Minibinder design against an IraD/Gp25-like protein

The target was an IraD/Gp25-like domain-containing protein from an Ectothiorhodospiraceae bacterium. The site spanned helices and loops in its N-terminal and central regions, and the binder was a helical miniprotein of 84 residues. All structures and binding effects below were computed, and none has been tested by experiment.

Target sequence: MSNERLLKRIKQWNMRQVPAADHNVYIESVLADLSMLYNTQHGTALIDDAYGLPDFTNIFNNLTPPDIDMMQRAIMDTTNRFEPRLKSVTVNHEDRKNEFGLLRFTVSAQLMYLDGLSPLNYSVLLNGDGSVAIEVK

Starting binder: PPSLEEIVKAYLELGFSPHGAVRIVFAHKDKFSAEERLRAIALILKNAGKPELAEELRELFKKSGSDEVLKEFVRKYFGKNFFN

Structure prediction before any mutation:
């Protein structure tokens, strides 16, 4: 018992040394990981060939509703698989006038933080050059 | 003071992905040696169910011992744009 309690205290001490226990730092870390995830092309991170998104740059030449549906599902699937701190992920396409060369998706999720869930909503912007930006509402 | 492995373990317990945990390793590069960072990355790989990759990294590091070996490994397995 004393050794088990000592190990538990060391674990709790390590948690205190991690700034990500702060809520804002925790959210920033989730957004940074999502940015890396969305900016990685399938097959290029050899730890898991499903990590990231499919190559979407060619769809901007002749964007079709099936292309939009494919990217919507890809964003949802990769987020569910590789960001376990987000639950109940839903992804919707948002068509805005005068956004040429850009594909915008709204993501609604529940952020798991300590003992609870709270809403996290953001937009994923796919650019024709292959880059991805995240906007937090 | 905690070791880098202890820091990384705490981040993993908070739900950080293997990618996020590796980011933390390199955020602390000025405070920890390349060997300490190697051990932390090996811990992350083992925790992600990739102990064979941890062994590959150890063997590569034995040959060179440089930080560039760690970075090249990370680009290969975690993404070529990892440090951008």
């Amino acid at each position: 018992m004393s050794n088990e309690r000592l190990l538990k205290r060391i674990k709790q001490w390590n948690m205190r040394q991690v700034p990500a226990a702060d809520h804002n730092v925790y959210i920033e870390s989730v957004l940074a990981d999502l940015s890396m995830l969305y900016n990685t092309q399938h097959g290029t991170a050899l730890i898991d060939d499903a990590y990231g998104l499919p190559d979407f740059t060619n769809i901007f030449n002749n964007l079709t509703p099936p292309d939009i549906d494919m990217m919507q599902r890809a964003i949802m699937d990769t987020t569910n698989r590789f960001e376990p701190r987000l639950k109940s992920v839903t992804v919707n396409h948002e068509d805005r006038k005068n956004e040429f060369g850009l594909l915008r998706f709204t993501v609604s999720a529940q952020l798991m933080y300590l003992d609870g869930l709270s809403p996290l909503n953001y937009s994923v912007l796919l650019n024709g050059d292959g880059s991805v930006a995240i906007e937090v509402k | 003071p905690p070791s880098l492995e202890e820091i990384v373990k705490a981040y993993l317990e908070l739900g950080f992905s293997p990618h996020g945990a590796v980011r933390i390793v390199f955020a602390h590069k000025d405070k920890f040696s390349a060997e300490e960072r190697l051990r932390a990355i090996a811990l992350i790989l083992k925790n992600a169910g990739k102990p064979e990759l941890a062994e590959e990294l150890r063997e590569l590091f034995k040959k060179s011992g440089s930080d560039e070996v760690l970075k090249e490994f990370v680009r290969k397995y975690f993404g070529k744009n990892f440090f951008n």

Each round changed the best design so far, called the reference, and was compared with it. Changes always refer to the binder.

1. With K9E/Y11E/Y77F, predicted binding went up. In helix 1, Glu9 grazed target Arg9, while Glu11 gave up most of the tyrosine's packing against target Val18 and Ala20. In helix 5, Phe77 kept the backbone hydrogen bonds and packing with target Leu46 and Ile47. The added negative charge may have suited the target's basic N-terminal region, but no change was tested alone. This variant became the reference.

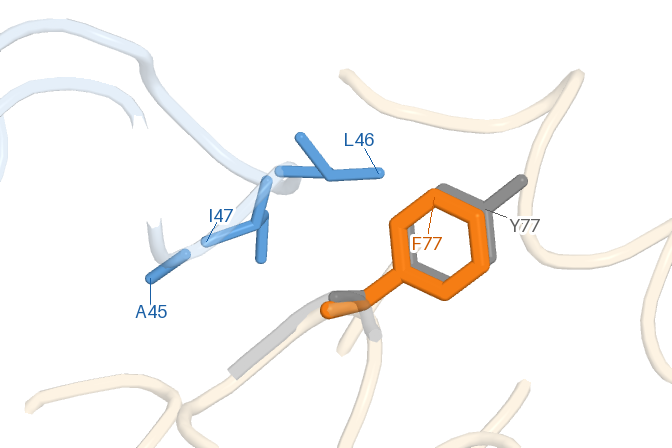
Y77F beside target Ala45, Leu46 and Ile47, with the old side chain gray, the new one orange and target residues blue. Only one of the repeated predictions is pictured each time, with dashes for its possible hydrogen bonds; the text goes by what most predictions agree on, which may be fewer bonds.

2. With P2K/R23Y, the binder was predicted to hold the target far less firmly, and no reliable pose emerged. Pro2 had rested against target Trp13 and Gln17. Arg23, in helix 2, had formed a salt bridge with target Asp33 and a hydrogen bond to the backbone of target Ser29. Tyrosine cannot supply that charge pairing, a plausible cost, though Lys2 may also have contributed.

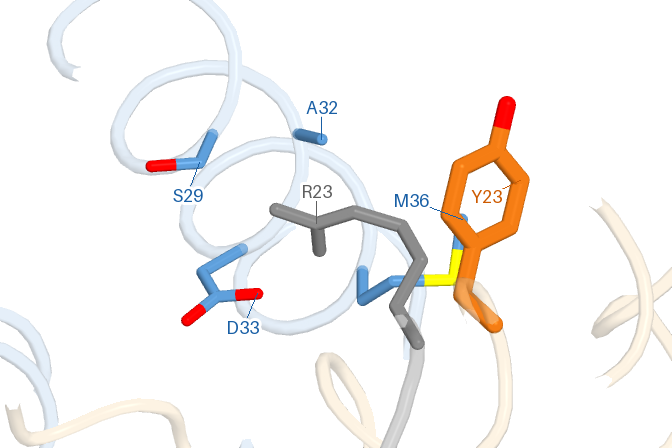
R23Y with target Ser29, Ala32, Asp33 and Met36.

3. The prediction for H19V/F78M placed it far below the reference, again without a dependable pose. His19 in helix 2 had lain against target Met36 and Tyr51, and Phe78 in helix 5 against target Ile47. Replacing both rings at once may have removed too much flat packing surface.

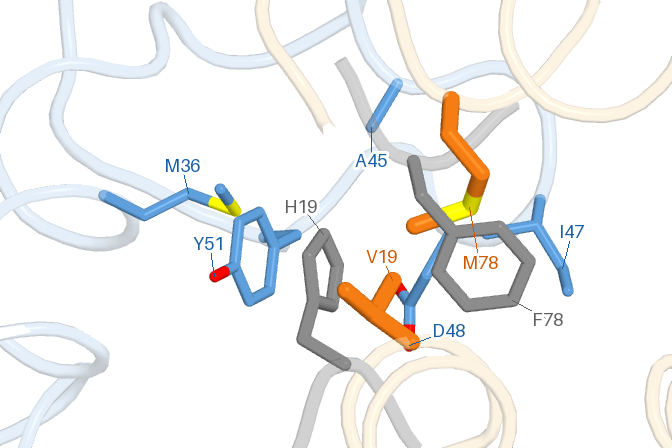
H19V/F78M with target Met36, Ala45, Ile47, Asp48 and Tyr51.

4. Modelled binding strength for H19F/G20Q seemed higher than for the reference. Phe19 packed against target Ala45, Ile47, Asp48 and Tyr51. Gly20 had only brushed target Asp33, whereas Gln20 hydrogen-bonded to both it and target Glu83, as an amide donor can. The pose shifted: binder Phe16 gained target Pro84, while binder Leu14 lost its backbone hydrogen bond to target Tyr26. Either change could have helped, and both were carried forward.

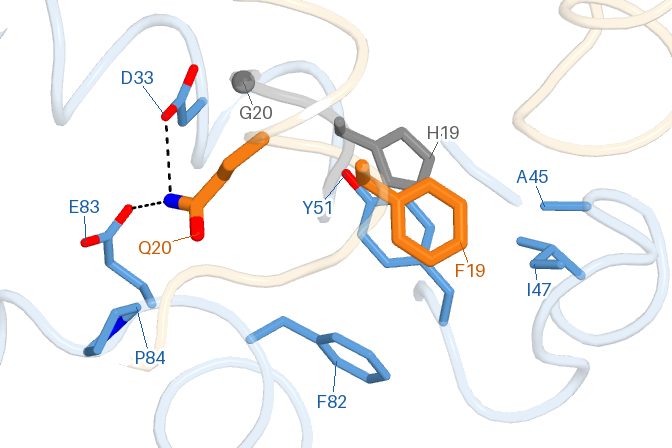
H19F/G20Q with target Asp33, Ala45, Ile47, Tyr51, Phe82, Glu83 and Pro84.

5. When E6K/F19Y was made, expected binding fell sharply and the binder could not be placed with confidence. Glu6 in helix 1 had touched target Lys8, so the new lysine may have been repelled. Alternatively, the added hydroxyl of Tyr19 may have fitted poorly where the phenylalanine had packed.

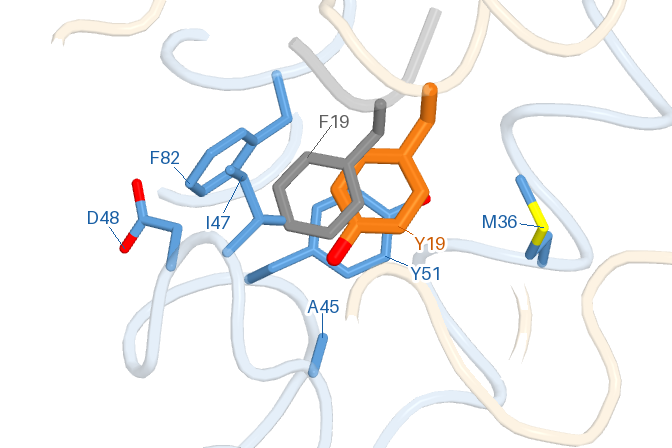
F19Y with target Met36, Ala45, Ile47, Asp48, Tyr51 and Phe82.

6. With F16P/K50R/F77N, the modelled binder held the target much less firmly, in a shifted pose. Phe16, in the loop after helix 1, had packed against target Arg16, Pro84 and Arg85; proline made no lasting contact. Asn77 preserved the backbone hydrogen bonds but no longer packed on target Leu46, and Arg50, in a loop, touched target Ile47 as the lysine had. The lost aromatic packing was a likely cause, although binder Gln20 also let go of target Asp33.

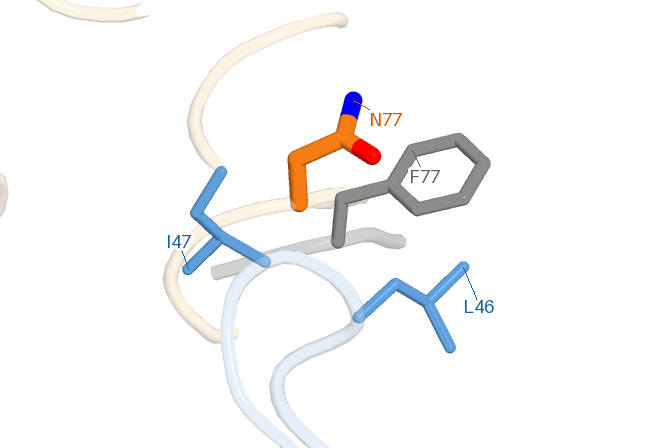
F77N with target Leu46 and Ile47.

7. The prediction for I7V/F16Y placed it about level with the reference. Val7 in helix 1 touched target Ile10 in place of Gln12 and Met15. Tyr16 lost target Arg16 but stayed against Pro84 and Arg85, suggesting that this spot could accommodate another aromatic ring. The reference was kept.

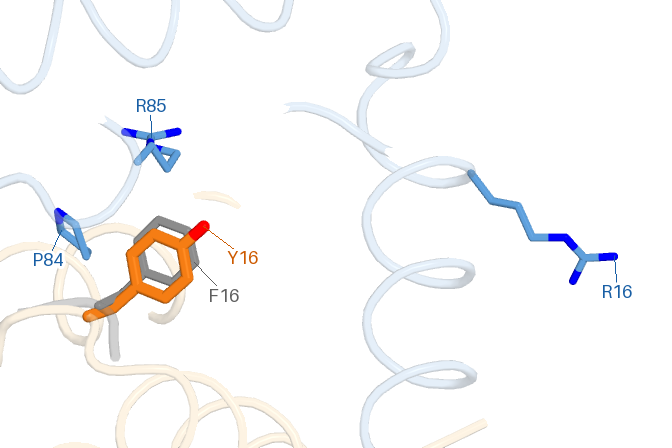
F16Y with target Arg16, Pro84 and Arg85.

8. Computed binding for F19L/K50T seemed far weaker than for the reference, and no trustworthy pose was found. Both Phe19 and Lys50 had packed against target Ile47. Branched leucine may have been a poor substitute for a flat ring, and threonine may have been too short to reach.

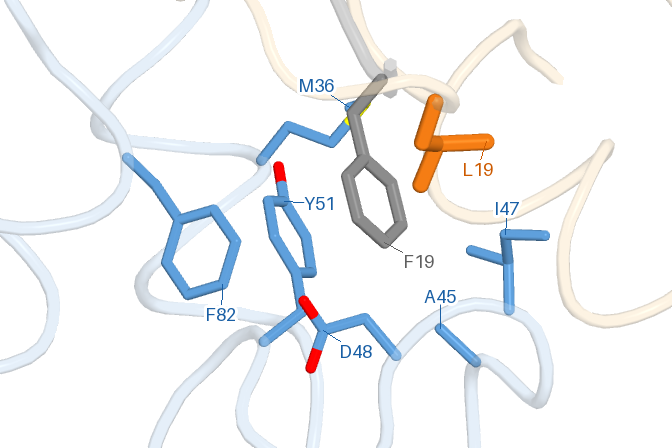
F19L, laid onto the earlier design's pose, with target Met36, Ala45, Ile47, Asp48, Tyr51 and Phe82.

9. With E11I/L14I, predicted binding stayed about the same. Glu11 had formed a salt bridge with target Arg16, and Leu14 had packed against target Trp13. The pose moved and neither isoleucine held a stable contact, which suggested that these helix 1 interactions were dispensable. The changes were not adopted.

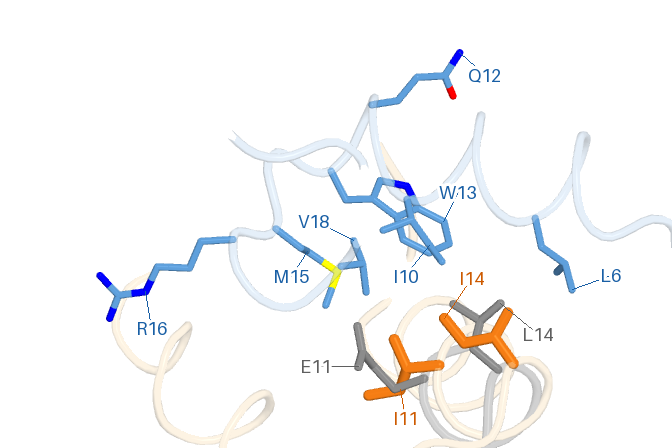
L14I/E11I with target Leu6, Ile10, Gln12, Trp13, Met15, Arg16 and Val18.

10. With P2Q/L14I/F19V, the binder was expected to hold the target less firmly. In a shifted pose, Gln2 grazed target Arg16 and Ile14 packed against target Arg9, Ile10 and Trp13. Val19 retained target Tyr51 but lost Ala45, Ile47 and Asp48. The smaller side chain at 19 was a reasonable suspect, and the extra helix 1 packing did not appear to compensate.

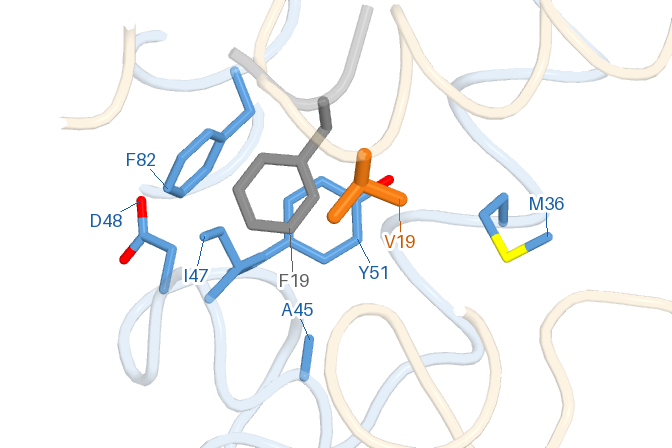
F19V with target Met36, Ala45, Ile47, Asp48, Tyr51 and Phe82.

11. Modelling placed E11T/L14F/F16Q far below the reference. Thr11 traded the salt bridge for a hydrogen bond to target Asn14, and Phe14 met target Lys11 instead of Trp13. Gln16 only skimmed target Asn14, Pro84 and Arg85, and binder Gln20 lost its bond to target Asp33. Since round 9 had tolerated changes at 11 and 14, weaker packing at 16 seemed the likelier explanation.

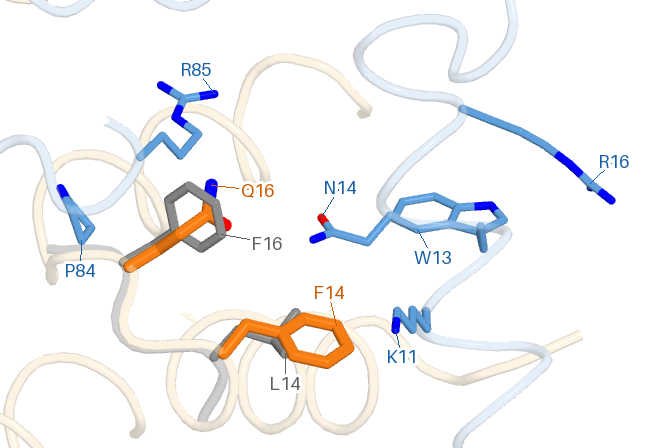
F16Q/L14F with target Lys11, Trp13, Asn14, Arg16, Pro84 and Arg85.

12. Predicted binding strength for P2D/F16D seemed much lower than for the reference. Asp2 lost the proline's faint contact with target Gln12, and the pose shifted. Asp16 made only glancing contact with target Pro84 and formed no salt bridge with Arg85. This patch apparently wanted nonpolar surface more than an opposite charge.

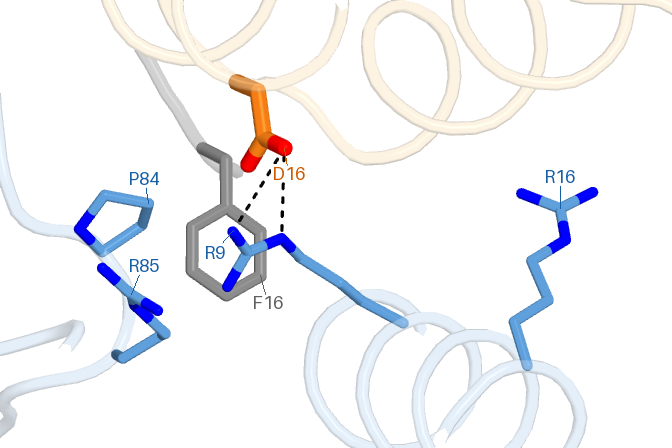
F16D with target Arg9, Arg16, Pro84 and Arg85.

13. When F16M/F19H/F77Y was made, computed binding stayed roughly put. Met16 still packed against target Pro84 and Arg85, so a ring did not appear essential there. Tyr77 reproduced the phenylalanine's contacts. His19 kept only target Tyr51, as valine had in round 10, so the contacts alone did not explain the different outcomes; its flat ring may have mattered. The reference stood.

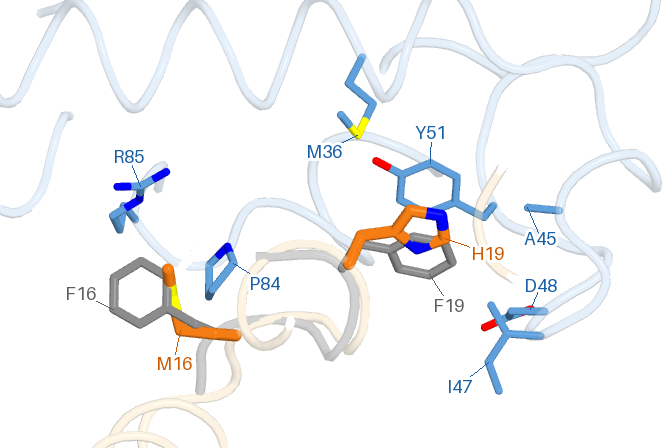
F19H/F16M with target Met36, Ala45, Ile47, Asp48, Tyr51, Pro84 and Arg85.

14. With E11D/E13Q/Q20E, the binder's predicted hold was far weaker and its pose moved. Asp11 kept the salt bridge to target Arg16, but Gln13 in helix 1 lost those that Glu13 had made with target Arg5 and Arg9. Glu20 replaced the hydrogen bonds to target Asp33 and Glu83 with a negative charge close to Asp33. Both repulsion and lost charge pairing could have contributed.

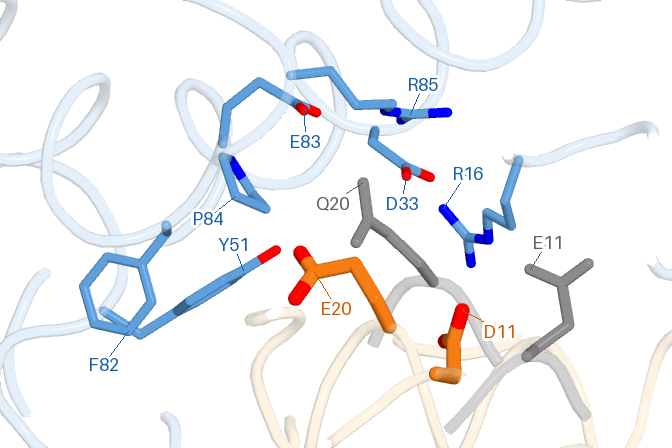
Q20E/E11D with target Arg16, Asp33, Tyr51, Phe82, Glu83, Pro84 and Arg85.

15. The prediction for Q20K/I24Q placed it far below the reference. Lys20 formed a salt bridge with target Asp33 but brought its positive charge near target Arg85, against which binder Phe16 no longer packed. Gln24 in helix 2 lost only a slight contact with target Arg16. Taken with round 14, this suggested that the mixed charges around position 20 suited a neutral side chain.

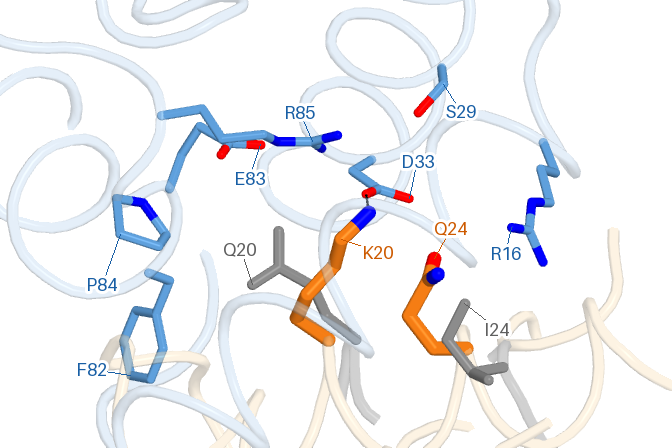
Q20K/I24Q with target Arg16, Ser29, Asp33, Phe82, Glu83, Pro84 and Arg85.

16. Modelled binding for F77Y/G79L seemed stronger than for the reference. Tyr77 made the same contacts as Phe77. In the loop after helix 5, Gly79 had merely brushed target Ala45, whereas Leu79 packed against target Met36, Thr40 and Tyr51. Binder Arg23 and Phe82 both lost contact with that methionine. Leucine covering this largely nonpolar patch was the likelier source of the gain, though it was not tested alone. The variant became the reference.

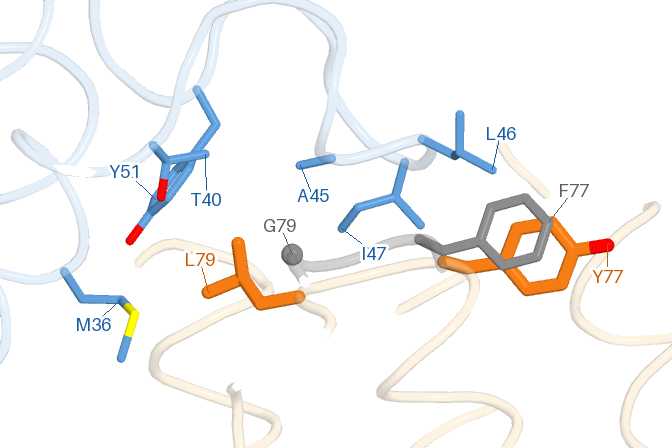
F77Y/G79L with target Met36, Thr40, Ala45, Leu46, Ile47 and Tyr51.

17. With E11Y/K80P, predicted binding barely moved. In the new reference Glu11 hydrogen-bonded to target Asn14, and Tyr11 did likewise. Pro80 added loop packing against target Thr44, and binder Lys31 gained a hydrogen bond to target Gln17. These additions brought no evident benefit and were not kept.

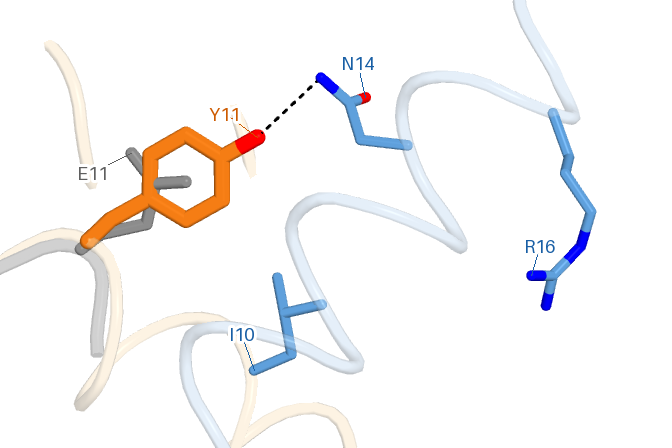
E11Y with target Ile10, Asn14 and Arg16.

18. With I24N/H28W, the binder was predicted to hold the target about as firmly as before. In helix 2, Asn24 gained a hydrogen bond to target Asn14, and Trp28 packed against target Trp13, which the histidine had only grazed. Extra contacts with this part of the target again seemed to count for little, and the reference was unchanged.

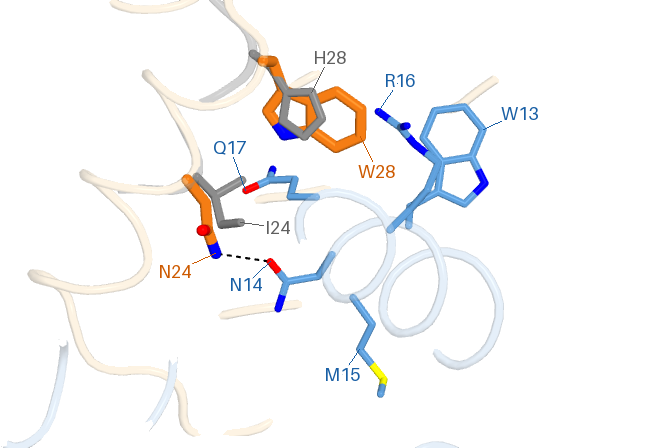
H28W/I24N with target Trp13, Asn14, Met15, Arg16 and Gln17.

19. Modelling placed P1M/H28Q/N81M below the reference. Met1, like the proline, made no persistent contact, and Gln28 skimmed target Trp13 as the histidine had. Met81, in the C-terminal loop, packed against target Met36, as did binder Phe82. The contacts did not account for the decline.

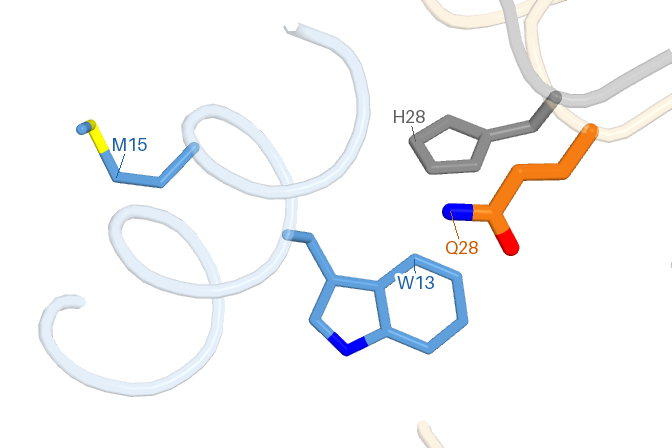
H28Q with target Trp13 and Met15.

The best design overall came from round 16. It carried K9E/Y11E/H19F/G20Q/G79L, with position 77 back to its original tyrosine. It was predicted to bind far better than the start, with a confidently modelled interface.

Final binder: PPSLEEIVEAELELGFSPFQAVRIVFAHKDKFSAEERLRAIALILKNAGKPELAEELRELFKKSGSDEVLKEFVRKYFLKNFFN

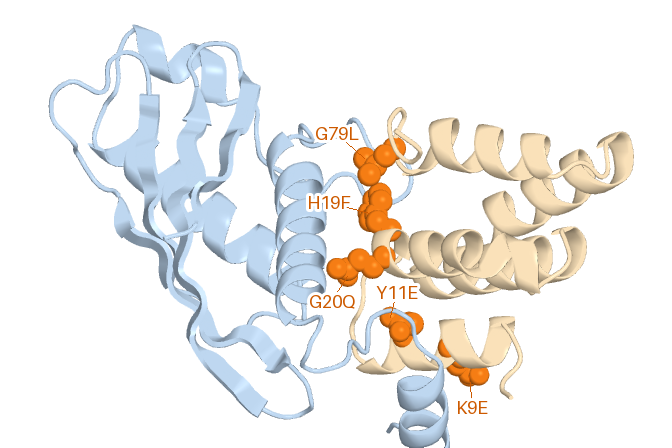
The final complex, with the target pale blue, the binder pale orange and side chains that differ from the start as orange spheres.

The predictions favored nonpolar packing around the target's 45–51 loop, with the caveat that every change was assessed alongside others. Binder Phe19 covered target Ala45, Ile47, Asp48 and Tyr51, and Leu79 covered target Met36, Thr40 and Tyr51. Binder Pro18, Lys50 and Phe78 converged on target Ile47. Position 77 bonded through its backbone to target Leu46 and Ile47, and either tyrosine or phenylalanine supplied packing against Leu46. Position 19 did best with phenylalanine and tolerated histidine, while variants carrying valine, leucine or tyrosine fared worse.

Against target Pro84 and Arg85, the predictions favored a large, mostly nonpolar side chain at binder position 16: phenylalanine, tyrosine or methionine rather than proline, glutamine or aspartate. They favored neutral Gln20 for hydrogen bonding to target Asp33 and Glu83, and retaining Arg23 for its salt bridge to Asp33. Binder positions 11, 14, 24 and 28 appeared more forgiving. The main things to avoid were a charge of either sign at 20 and the loss of packing surface at 16 or 19.